Antibody replacements against the UPF0310 protein ACPL_6756

This site on ACPL_6756, a UPF0310 protein from Actinomycetota, posed a mixed chemical problem. It set positively charged arginines and lysine among greasy leucine, valine and methionine side chains, so a binder had to accommodate charge while covering nonpolar surface. Every structure and binding outcome here came from a prediction model, and none from an experiment.

Target sequence, possibly one domain of the protein: MKHWLGVVCRDHVRRGVERGIAQLGHGKRAGLARLAAGDGFVYYSPRTSLRDGAPLRAFTALGVVADGEIWQADEGDFQPWRRRIDYLPEVSETPIASLALAFTAQPGWGMQLRRGLVQLSEADFGRIRAAMLAVG

Starting antibody variable domains: VH: QVQLQESGPGLVQPSQSLSITCTVSGFPFRGDDAHWVRQSPGKGLEWLGVILGWGITEYNAAFISRLSISKDNSKSQVFFKMNSLQTNDTAIYFCVRESNDTDPLEYWGQGTLVTVSA VL: DVLMTQTPLSLPVSLGDQASISCRSSQTLLNNNGDNDLEWYLQKPGQSPKLLIYKVSNRASGVPDRFSGSGSGTDFTLKISRVEAADLGVYYCFQDGHTSLTFGGGTKLEIK

Co-folded model of the target and the binder:
């Protein structure tokens, strides 16, 4: 079982959660093809929206990669690749700065986020998951 | 057809600031990263920094104290500002667009020559 | 910073020859996703650099299959199976896995 961090603005995360899907890399296939059923999945949102958003820098959704294949949707002039995610309901948005992750202790960790998909250690994913599921 | 066009001052006196504007056309510029790279006869290609599609910047450690990169998505423009220029900052300055689905420096501007001379 | 060392600095060839260019990094380029963050660029005289290969072995759009890349970790190779006049210029390797991002010093491919 692997654990994945997807980098997407919060407004896109919220639309994906509503539909039970993940979409990465502006709809490209490559990142989604790495995910396997049962993998852990968390979204990190650097901003609230892509163009006009405010800084957010928080984990915004959490789930498990669902059974099934990736597919290409058709929205007219945009044909994004998608994958189903079983999202946990009622998670707390968790600032990345509130956690002591091995990932964020590495020099240049912010540059890794430009890949849009980053593999996390089981330990770091567990820390994120515990914080997002904590009440109050 | 994607085009990047740098617009800069050409000649700068030592200790002054350099400002270059990169205008992106032929392709929506919004979610992509924009890099700045320079090339000089003595130092070859040097990466200077990047502004990521969602606004975070990273700079080459040697330039971080005097370099600022910003952008205006509504105008499809990226801005480069470097302070305290010296003669060894004479170079061709490129803006470079990176698509985030493969992370390569795929689209390069033609570059703008900046000469730093008294 | 990660030092990128290219050899040779100059590579004279005859048209039709095979060419091989080496790039060595001072740190591993293997990232957490299992990819090596190594790219190859060609700069022809008077032009901007153009991407040839990304993630070691993937050809960019429009790049002929006579270009191939290989390697992992710290040692990487670009091969041209049959050099054509359009291939002449300066080849650069580039790492984008460690900040600051760094280029190699270049290898000039030229007619002997």
């Amino acid at each position: 079982m692997k654990h994945w961090l997807g980098v997407v603005c919060r407004d896109h995360v919220r639309r994906g959660v509503e539909r039970g899907i993940a979409q990465l890399g502006h709809g490209k296939r490559a990142g989604l093809a790495r995910l396997a059923a049962g993998d852990g999945f968390v979204y990190y949102s650097p901003r609230t929206s892509l163009r006009d958003g405010a800084p957010l820098r928080a984990f915004t959704a959490l789930g498990v990669v669902a059974d099934g294949e990736i597919w290409q949707a058709d929205e007219g002039d945009f044909q994004p690749w998608r994958r189903r995610i079983d999202y946990l309901p009622e998670v707390s948005e968790t600032p990345i700065a509130s956690l002591a992750l091995a990932f964020t202790a590495q020099p240049g960790w912010g540059m890794q986020l430009r890949r849009g998909l980053v593999q996390l250690s089981e330990a770091d994913f567990g820390r994120i998951r515990a914080a997002m599921l904590a009440v109050g | 057809q994607v085009q990047l066009q740098e617009s800069g001052p050409g000649l700068v006196q030592p200790s002054q600031s350099l400002s270059i504007t990169c205008t992106v056309s032929g392709f929506p510029f919004r979610g992509d990263d924009a890099h700045w790279v320079r090339q000089s006869p003595g130092k070859g290609l040097e990466w200077l920094g990047v502004i990521l599609g969602w606004g975070i910047t990273e700079y080459n450690a040697a330039f971080i104290s005097r370099l600022s990169i910003s952008k205006d998505n509504s105008k499809s423009q990226v801005f480069f500002k470097m302070n305290s220029l010296q003669t060894n900052d004479t170079a061709i300055y490129f803006c470079v667009r990176e698509s985030n689905d493969t992370d390569p420096l795929e689209y390069w501007g033609q570059g703008t020559l900046v000469t730093v001379s008294a | 910073d990660v030092l990128m060392t290219q050899t040779p600095l100059s590579l004279p060839v005859s048209l039709g020859d095979q060419a091989s260019i080496s790039c060595r990094s001072s740190q591993t380029l293997l990232n957490n996703n299992g990819d090596n963050d190594l790219e190859w660029y060609l700069q022809k005289p008077g032009q901007s650099p153009k991407l040839l290969i990304y993630k070691v072995s993937n050809r960019a759009s429009g790049v002929p299959d006579r270009f191939s890349g290989s390697g992992s970790g710290t040692d990487f190779t670009l091969k041209i199976s049959r050099v054509e006049a359009a291939d002449l210029g300066v080849y650069y390797c580039f790492q984008d896995g460690h900040t600051s991002l760094t280029f190699g010093g270049g290898t000039k491919l030229e007619i002997k």

Numbering runs sequentially along each chain, not by an antibody convention. Antibody residues are labelled heavy or light, and all others belong to the target.

In the starting model, heavy Trp54 lay against Val7, Pro46, Arg47 and Leu113, while heavy Val50, heavy Glu58 and light Leu101 covered Met111. Heavy Glu98 and light Asp96 formed salt bridges with Arg114, light Asp37 with Arg115, and light Asp35 with Arg34. Each mutant was built on, and compared with, the best design so far.

Mutant 1. Aspartate went in place of light Asn33, a CDR-L1 residue that hydrogen-bonded to the backbone of Leu117 and Gln119 and, through its own backbone, to Arg34. The calculation strongly disfavored the replacement, and gave no reliable complex. Asparagine can donate hydrogen bonds from its side chain and aspartate cannot, so the match to the target's strand was probably broken.

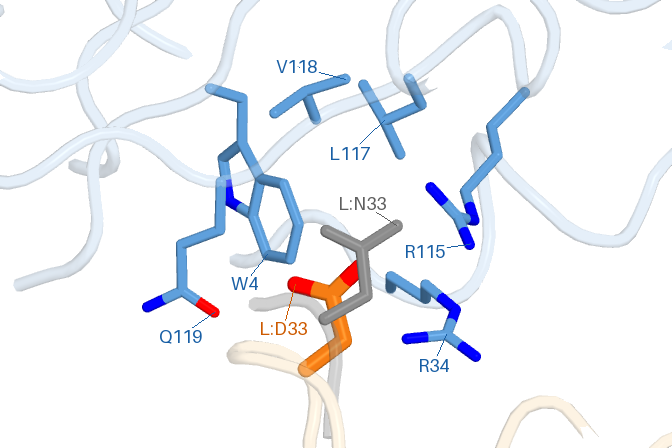
Aspartate in place of light Asn33, overlaid on the earlier pose near Arg34, Leu117 and Gln119, with the old side chain gray, the new one orange and target residues blue. Only one of the repeated predictions is pictured each time, with dashes for its possible hydrogen bonds; the text goes by what most predictions agree on, which may be fewer bonds.

Mutant 2. Tyrosine was put in place of heavy Arg30 in CDR-H1, which only grazed Leu50 and Arg51. This was computed to be favorable, and the mutant became the best design so far. The ring rested against both loop residues. It likely offered them a broader surface while removing a positive charge from beside Arg51.

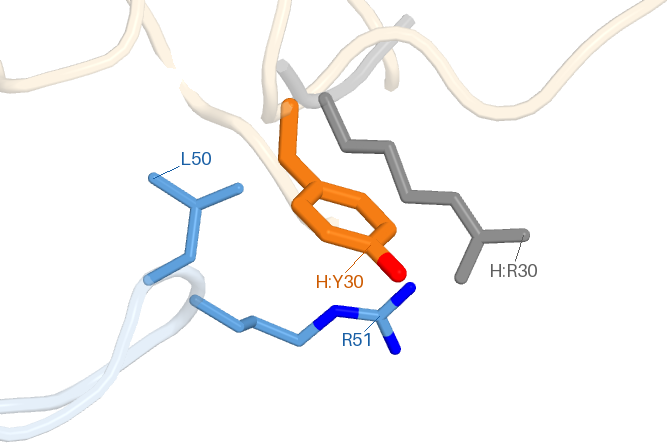
Tyrosine in place of heavy Arg30, with Leu50 and Arg51.

Mutant 3. Serines went in place of heavy Tyr30, which lay against Leu50 and Arg51, and heavy Asn100 in CDR-H3, which brushed His26 and Arg114. The pair was predicted to be very harmful, and the model found no dependable placement. Losing the ring's packing was a plausible cause, but neither serine was tested alone.

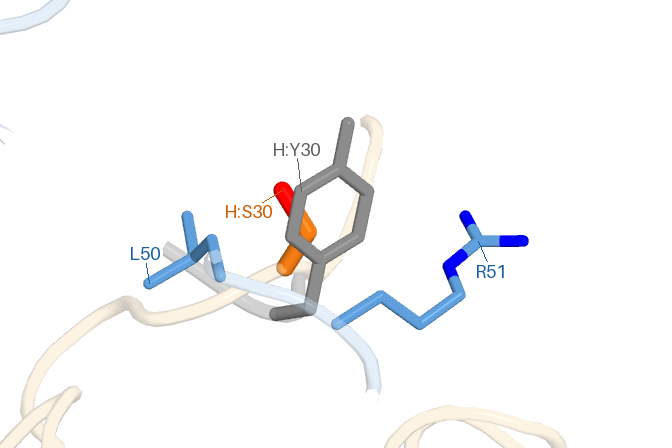
Serine in place of heavy Tyr30, overlaid on the earlier pose with Leu50 and Arg51.

Mutant 4. This mutant had aspartate in place of light Asn31, a CDR-L1 residue in faint contact with Arg115. The change was predicted to be harmless but no real gain, and it was not kept. A salt bridge to Arg115 appeared, while light Gly97 lost its backbone hydrogen bond to Gln112. The two may have cancelled, or an arginine already paired in the starting model had little use for another acid.

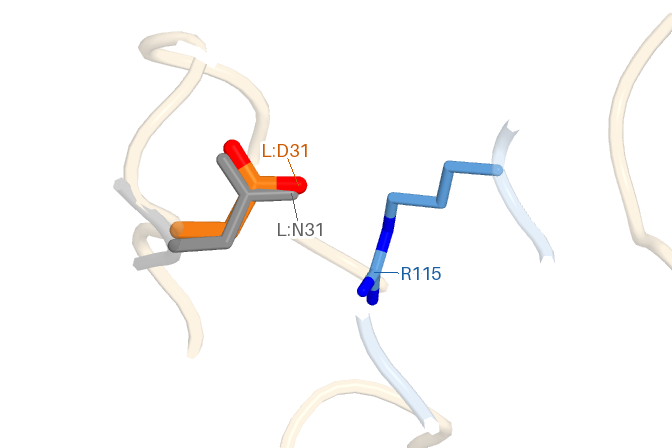
Aspartate in place of light Asn31, with Arg115.

Mutant 5. Aspartate was tried in place of light Asn33 with heavy Tyr30 now present, the asparagine still bonding to Arg34, Leu117 and Gln119. The result was computed to be highly unfavorable, with no trustworthy binding geometry. Better packing in the heavy chain apparently could not make up for the missing hydrogen-bond donor.

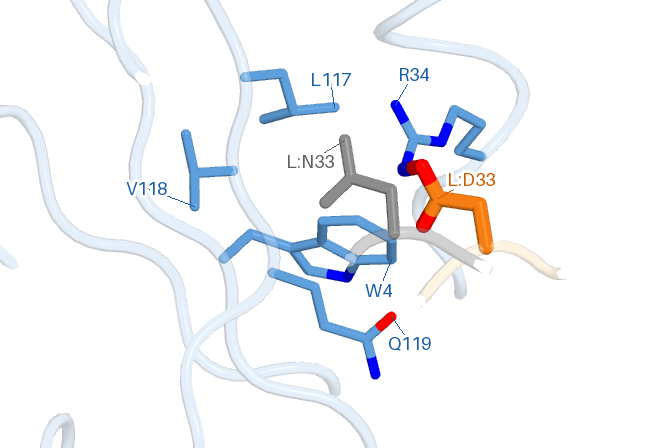
Aspartate in place of light Asn33, with Arg34, Leu117, Val118 and Gln119.

Mutant 6. Aspartate went in place of the neighboring light Asn32, which made only glancing contact with Gln106 and Gln119. The calculation disfavored it by a wide margin and could not settle on a complex. Such slight contacts did not explain the loss, though a disturbance of the loop carrying light Asn33 was possible.

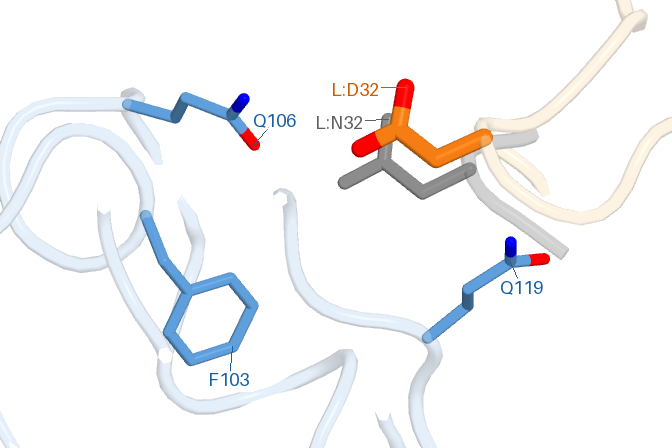
Aspartate in place of light Asn32, overlaid on the earlier pose with Phe103, Gln106 and Gln119.

Mutant 7. Glutamine went in place of heavy Trp54 in CDR-H2, and serine in place of heavy Asp101 in CDR-H3. The tryptophan had rested on Val7, Pro46, Arg47 and Leu113, and the aspartate on Gly25 and Lys28. Together they were predicted to be severely harmful, leaving the antibody's position uncertain. Glutamine seemed a poor substitute for a large ring on a mostly nonpolar patch, although losing the acid beside Lys28 may also have mattered.

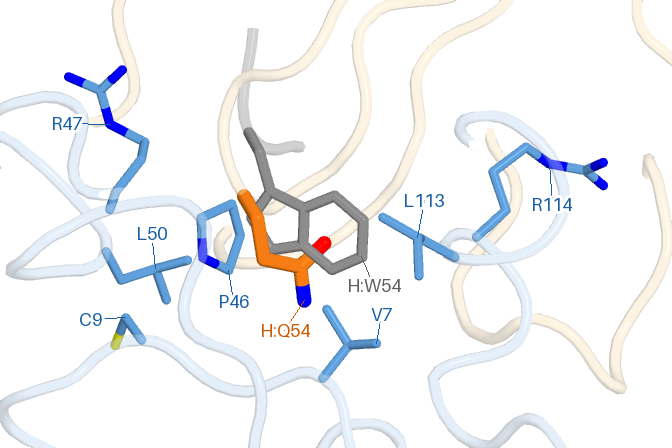
Glutamine in place of heavy Trp54, with Val7, Pro46, Arg47 and Leu113.

Mutant 8. Glutamate in place of heavy Gly31, which skimmed His26 and Leu50 from CDR-H1, was combined with aspartate in place of light Asn33, the partner of Arg34, Leu117 and Gln119. The combination was strongly disfavored by the calculation, and no credible complex emerged. The light-chain replacement had done the same alone, so little could be learned about the glutamate.

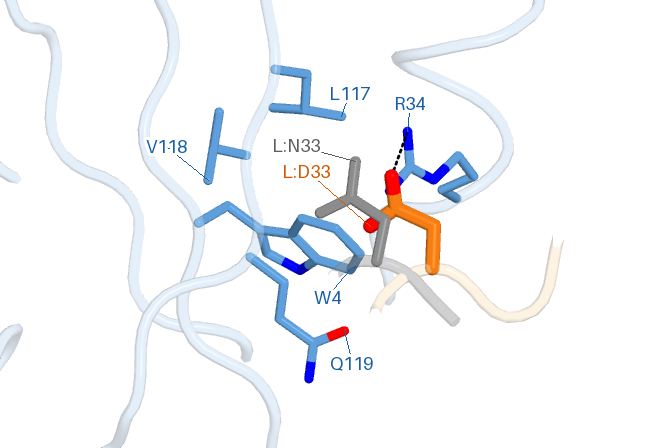
Aspartate in place of light Asn33, with Trp4, Arg34, Leu117 and Gln119.

Mutant 9. Tyrosine went in place of heavy Asp101, which lay against Gly25 and Lys28, and proline in place of light Asp35, the CDR-L1 salt-bridge partner of Arg34. These replacements were computed to be very unfavorable, and the docking was unreliable. Both removed an acid facing a basic surface, and proline may also have distorted its loop. Their shares could not be separated.

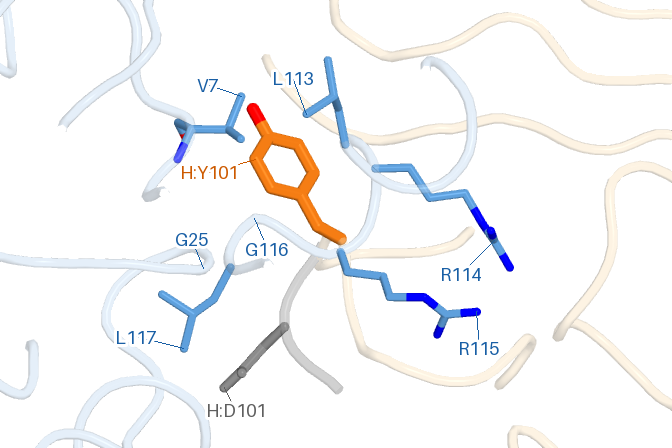
Tyrosine in place of heavy Asp101, overlaid on the earlier pose with Gly25, Arg114 and Arg115.

Mutant 10. Glutamate in place of heavy Gly31, at the edge of His26 and Leu50, was paired with aspartate in place of light Asn32, at the edge of Gln106 and Gln119. The pair was predicted to be harmful. The glutamate hydrogen-bonded to His26 and lay against it and Leu50, the aspartate bridged to Arg34, and the heavy chain gained contacts with Arg51, Gly108 and Met111. However, light Asn33 lost its hydrogen bonds to Arg34, Leu117 and Gln119, which perhaps outweighed those gains. The setback was smaller than in mutant 6, hinting that the glutamate softened it.

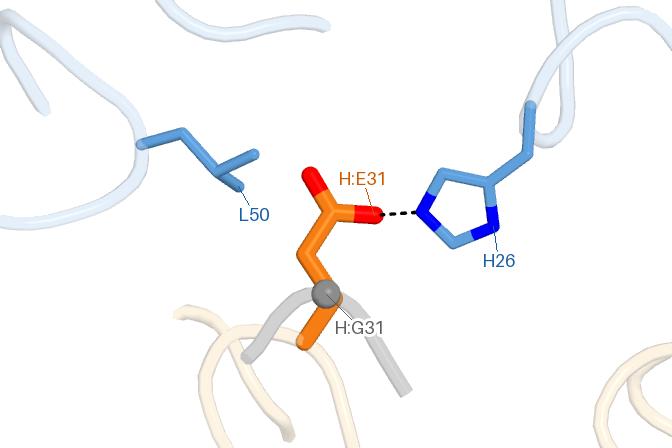
Glutamate in place of heavy Gly31, with His26 and Leu50.

Mutant 11. Aspartate went in place of heavy Leu52, which leaned on Arg114 from CDR-H2, and serine in place of light Asn32, which lightly met Gln106 and Gln119. The calculation heavily disfavored this mutant. The aspartate formed a salt bridge with Arg114 and the serine only brushed Gln112, Val118 and Gln119, but the antibody shifted. Heavy Val50 and heavy Glu58 left Met111, and heavy Trp54 traded Leu113 for Val8 and Leu50. The new ion pair probably did not repay the disrupted packing, though either replacement could have caused the shift.

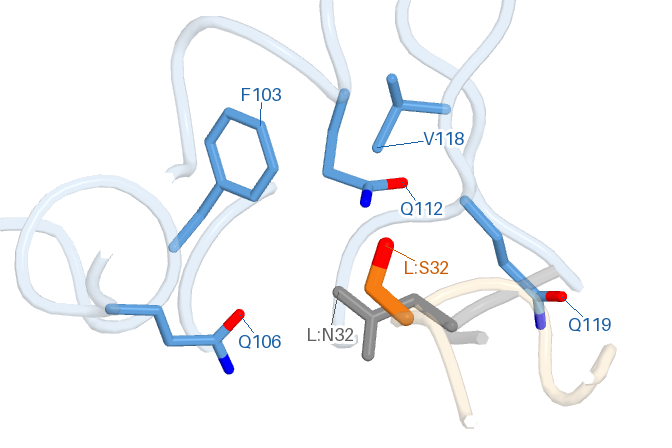
Serine in place of light Asn32, with Gln106, Gln112, Val118 and Gln119.

Mutant 12. Tyrosine was put in place of light Asp96 in CDR-L3, which formed a salt bridge with Arg114 and bonded through its backbone to Arg114 and Arg115. The prediction was that this would be very harmful, and no convincing complex was obtained. The ring removed a countercharge and may also have crowded the arginines.

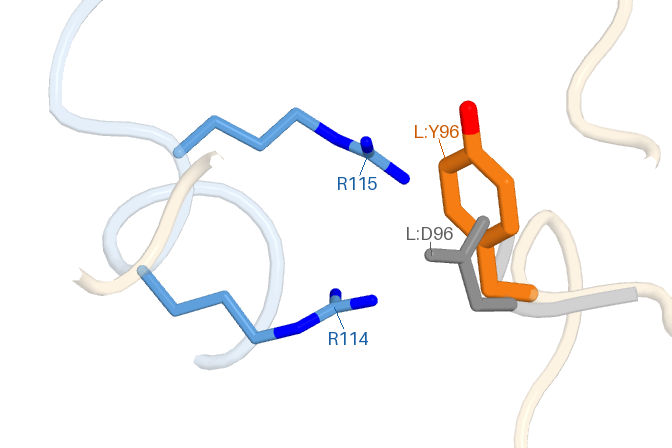
Tyrosine in place of light Asp96, overlaid on the earlier pose with Arg114 and Arg115.

Mutant 13. Glutamine went in place of light Asp96, the same acidic partner of Arg114 and backbone partner of Arg115. It was computed to be strongly unfavorable. Hydrogen bonds to both arginines remained, but the salt bridge was gone, and heavy Trp54 exchanged Leu113 for Cys9 and Leu50. With the tyrosine result, this suggested that the position needed negative charge, and that polarity alone was insufficient.

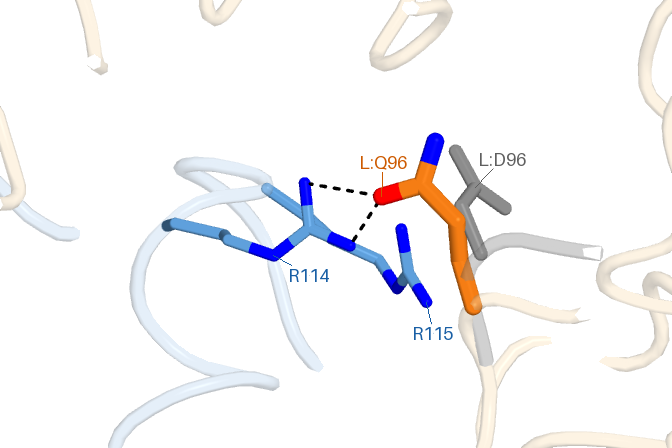
Glutamine in place of light Asp96, with Arg114 and Arg115.

Mutant 14. Lysine went in place of heavy Gly53, a CDR-H2 residue with no lasting contact with the target. This was predicted to be very helpful, and the mutant became the best design so far. The lysine lay against Leu50. Next to it, heavy Trp54 gained Val8, Leu50 and a hydrogen bond to the Leu113 backbone, while light Gly97 lost its bond to Gln112. No salt bridge appeared, so the benefit probably came from the lysine's hydrocarbon stem and a better-seated loop.

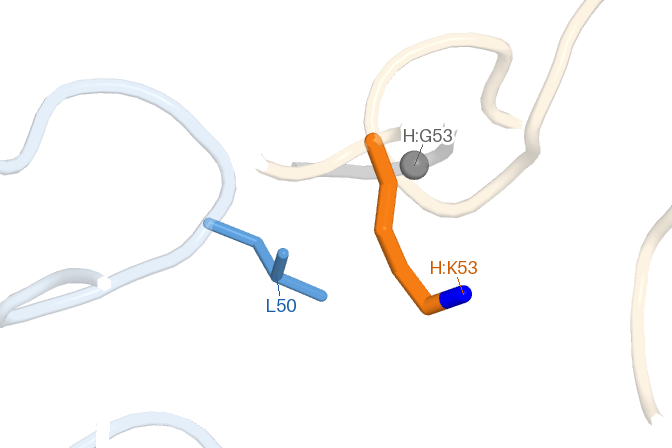
Lysine in place of heavy Gly53, with Leu50.

Mutant 15. With heavy Lys53 present, aspartate was put in place of light Asn32, which now only grazed Gln119. The change was computed to be neutral and was not carried forward. The aspartate stayed marginal, and light Asn33 lost its earlier bonds, as in mutant 10. This time light Asn33 formed a different hydrogen bond to Arg34, and heavy Glu58 gained packing and a hydrogen bond at Gly110. A firmer heavy-chain hold may have absorbed a disturbance that had been costly before.

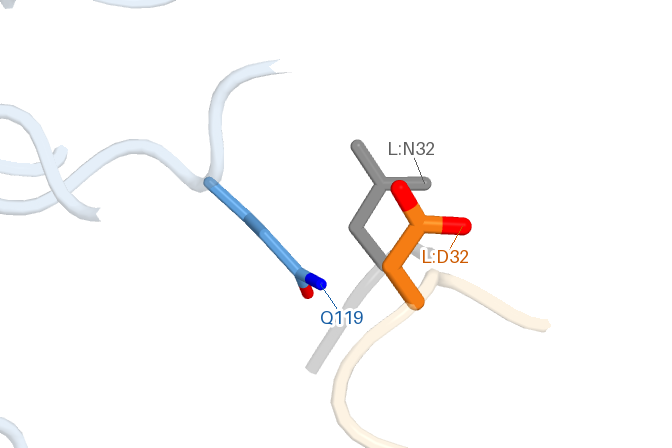
Aspartate in place of light Asn32 near Gln119, with the earlier antibody overlaid on the new pose.

Mutant 16. Threonine went in place of heavy Ile56, which brushed Leu113 from CDR-H2, and phenylalanine in place of light Leu101, which rested on Met111 from CDR-L3. The calculation favored the pair, and both were kept. The threonine made no consistent contact, whereas the phenylalanine reached both Met111 and Arg114. Heavy Leu52 gained Met111 and light Asp96 regained a backbone bond to Arg115, though heavy Trp54 lost its bond to Leu113. An aromatic ring suits both methionine and arginine, making it the likelier contributor, but it was not tested alone.

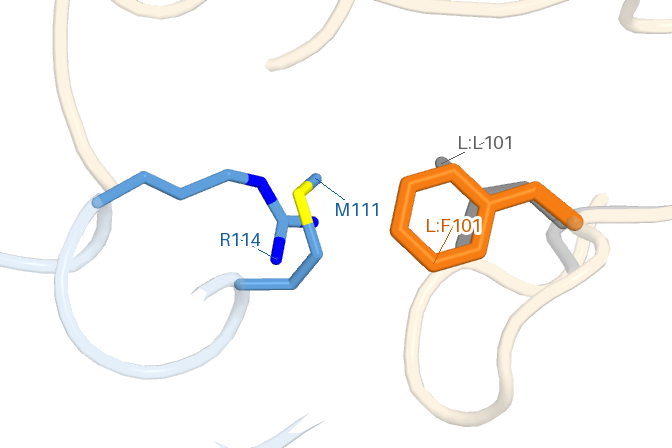
Phenylalanine in place of light Leu101, with Met111 and Arg114.

Mutant 16 was the best design overall, carrying heavy Tyr30, heavy Lys53, heavy Thr56 and light Phe101. The calculation favored it greatly over the start and modelled its interface with confidence.

Final sequences: VH: QVQLQESGPGLVQPSQSLSITCTVSGFPFYGDDAHWVRQSPGKGLEWLGVILKWGTTEYNAAFISRLSISKDNSKSQVFFKMNSLQTNDTAIYFCVRESNDTDPLEYWGQGTLVTVSA VL: DVLMTQTPLSLPVSLGDQASISCRSSQTLLNNNGDNDLEWYLQKPGQSPKLLIYKVSNRASGVPDRFSGSGSGTDFTLKISRVEAADLGVYYCFQDGHTSFTFGGGTKLEIK

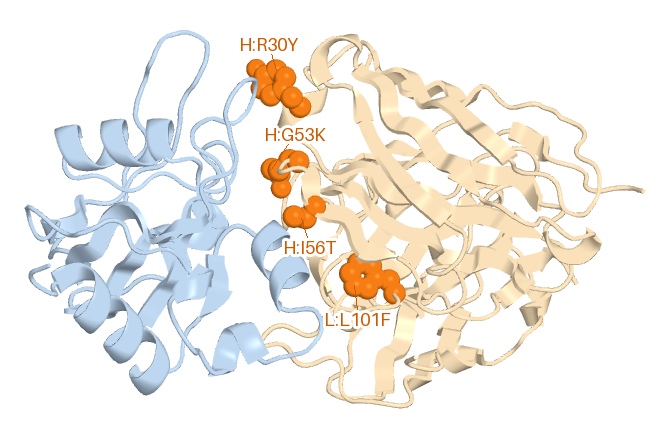
The whole final complex, with the target pale blue, the antibody pale orange and side chains that differ from the start as orange spheres.

The predictions favored a binder that covered the target's nonpolar surface with large side chains. That meant an aromatic ring at heavy 30 against Leu50 and Arg51, the long lysine at heavy 53 against Leu50, and tryptophan at heavy 54 over Val7, Cys9, Pro46 and Leu50. Around Met111, the preferred design had heavy Val50, heavy Leu52, heavy Glu58 and a ring at light 101.

Among polar contacts, the predictions most clearly favored an acid at light 96 facing Arg114 and an amide at light 33 facing the Leu117 and Gln119 backbone. The final model also paired heavy Glu98 with Arg114, heavy Asp101 and light Asp37 with Arg115, and light Asp35 with Arg34, though none of these was tested singly. The predictions argued against neutralizing light Asp96, putting aspartate at light 33 and, less firmly, shrinking the heavy-chain rings. Despite the target's many arginines, no mutant with an added acid was predicted to bind better, even when it formed a new salt bridge.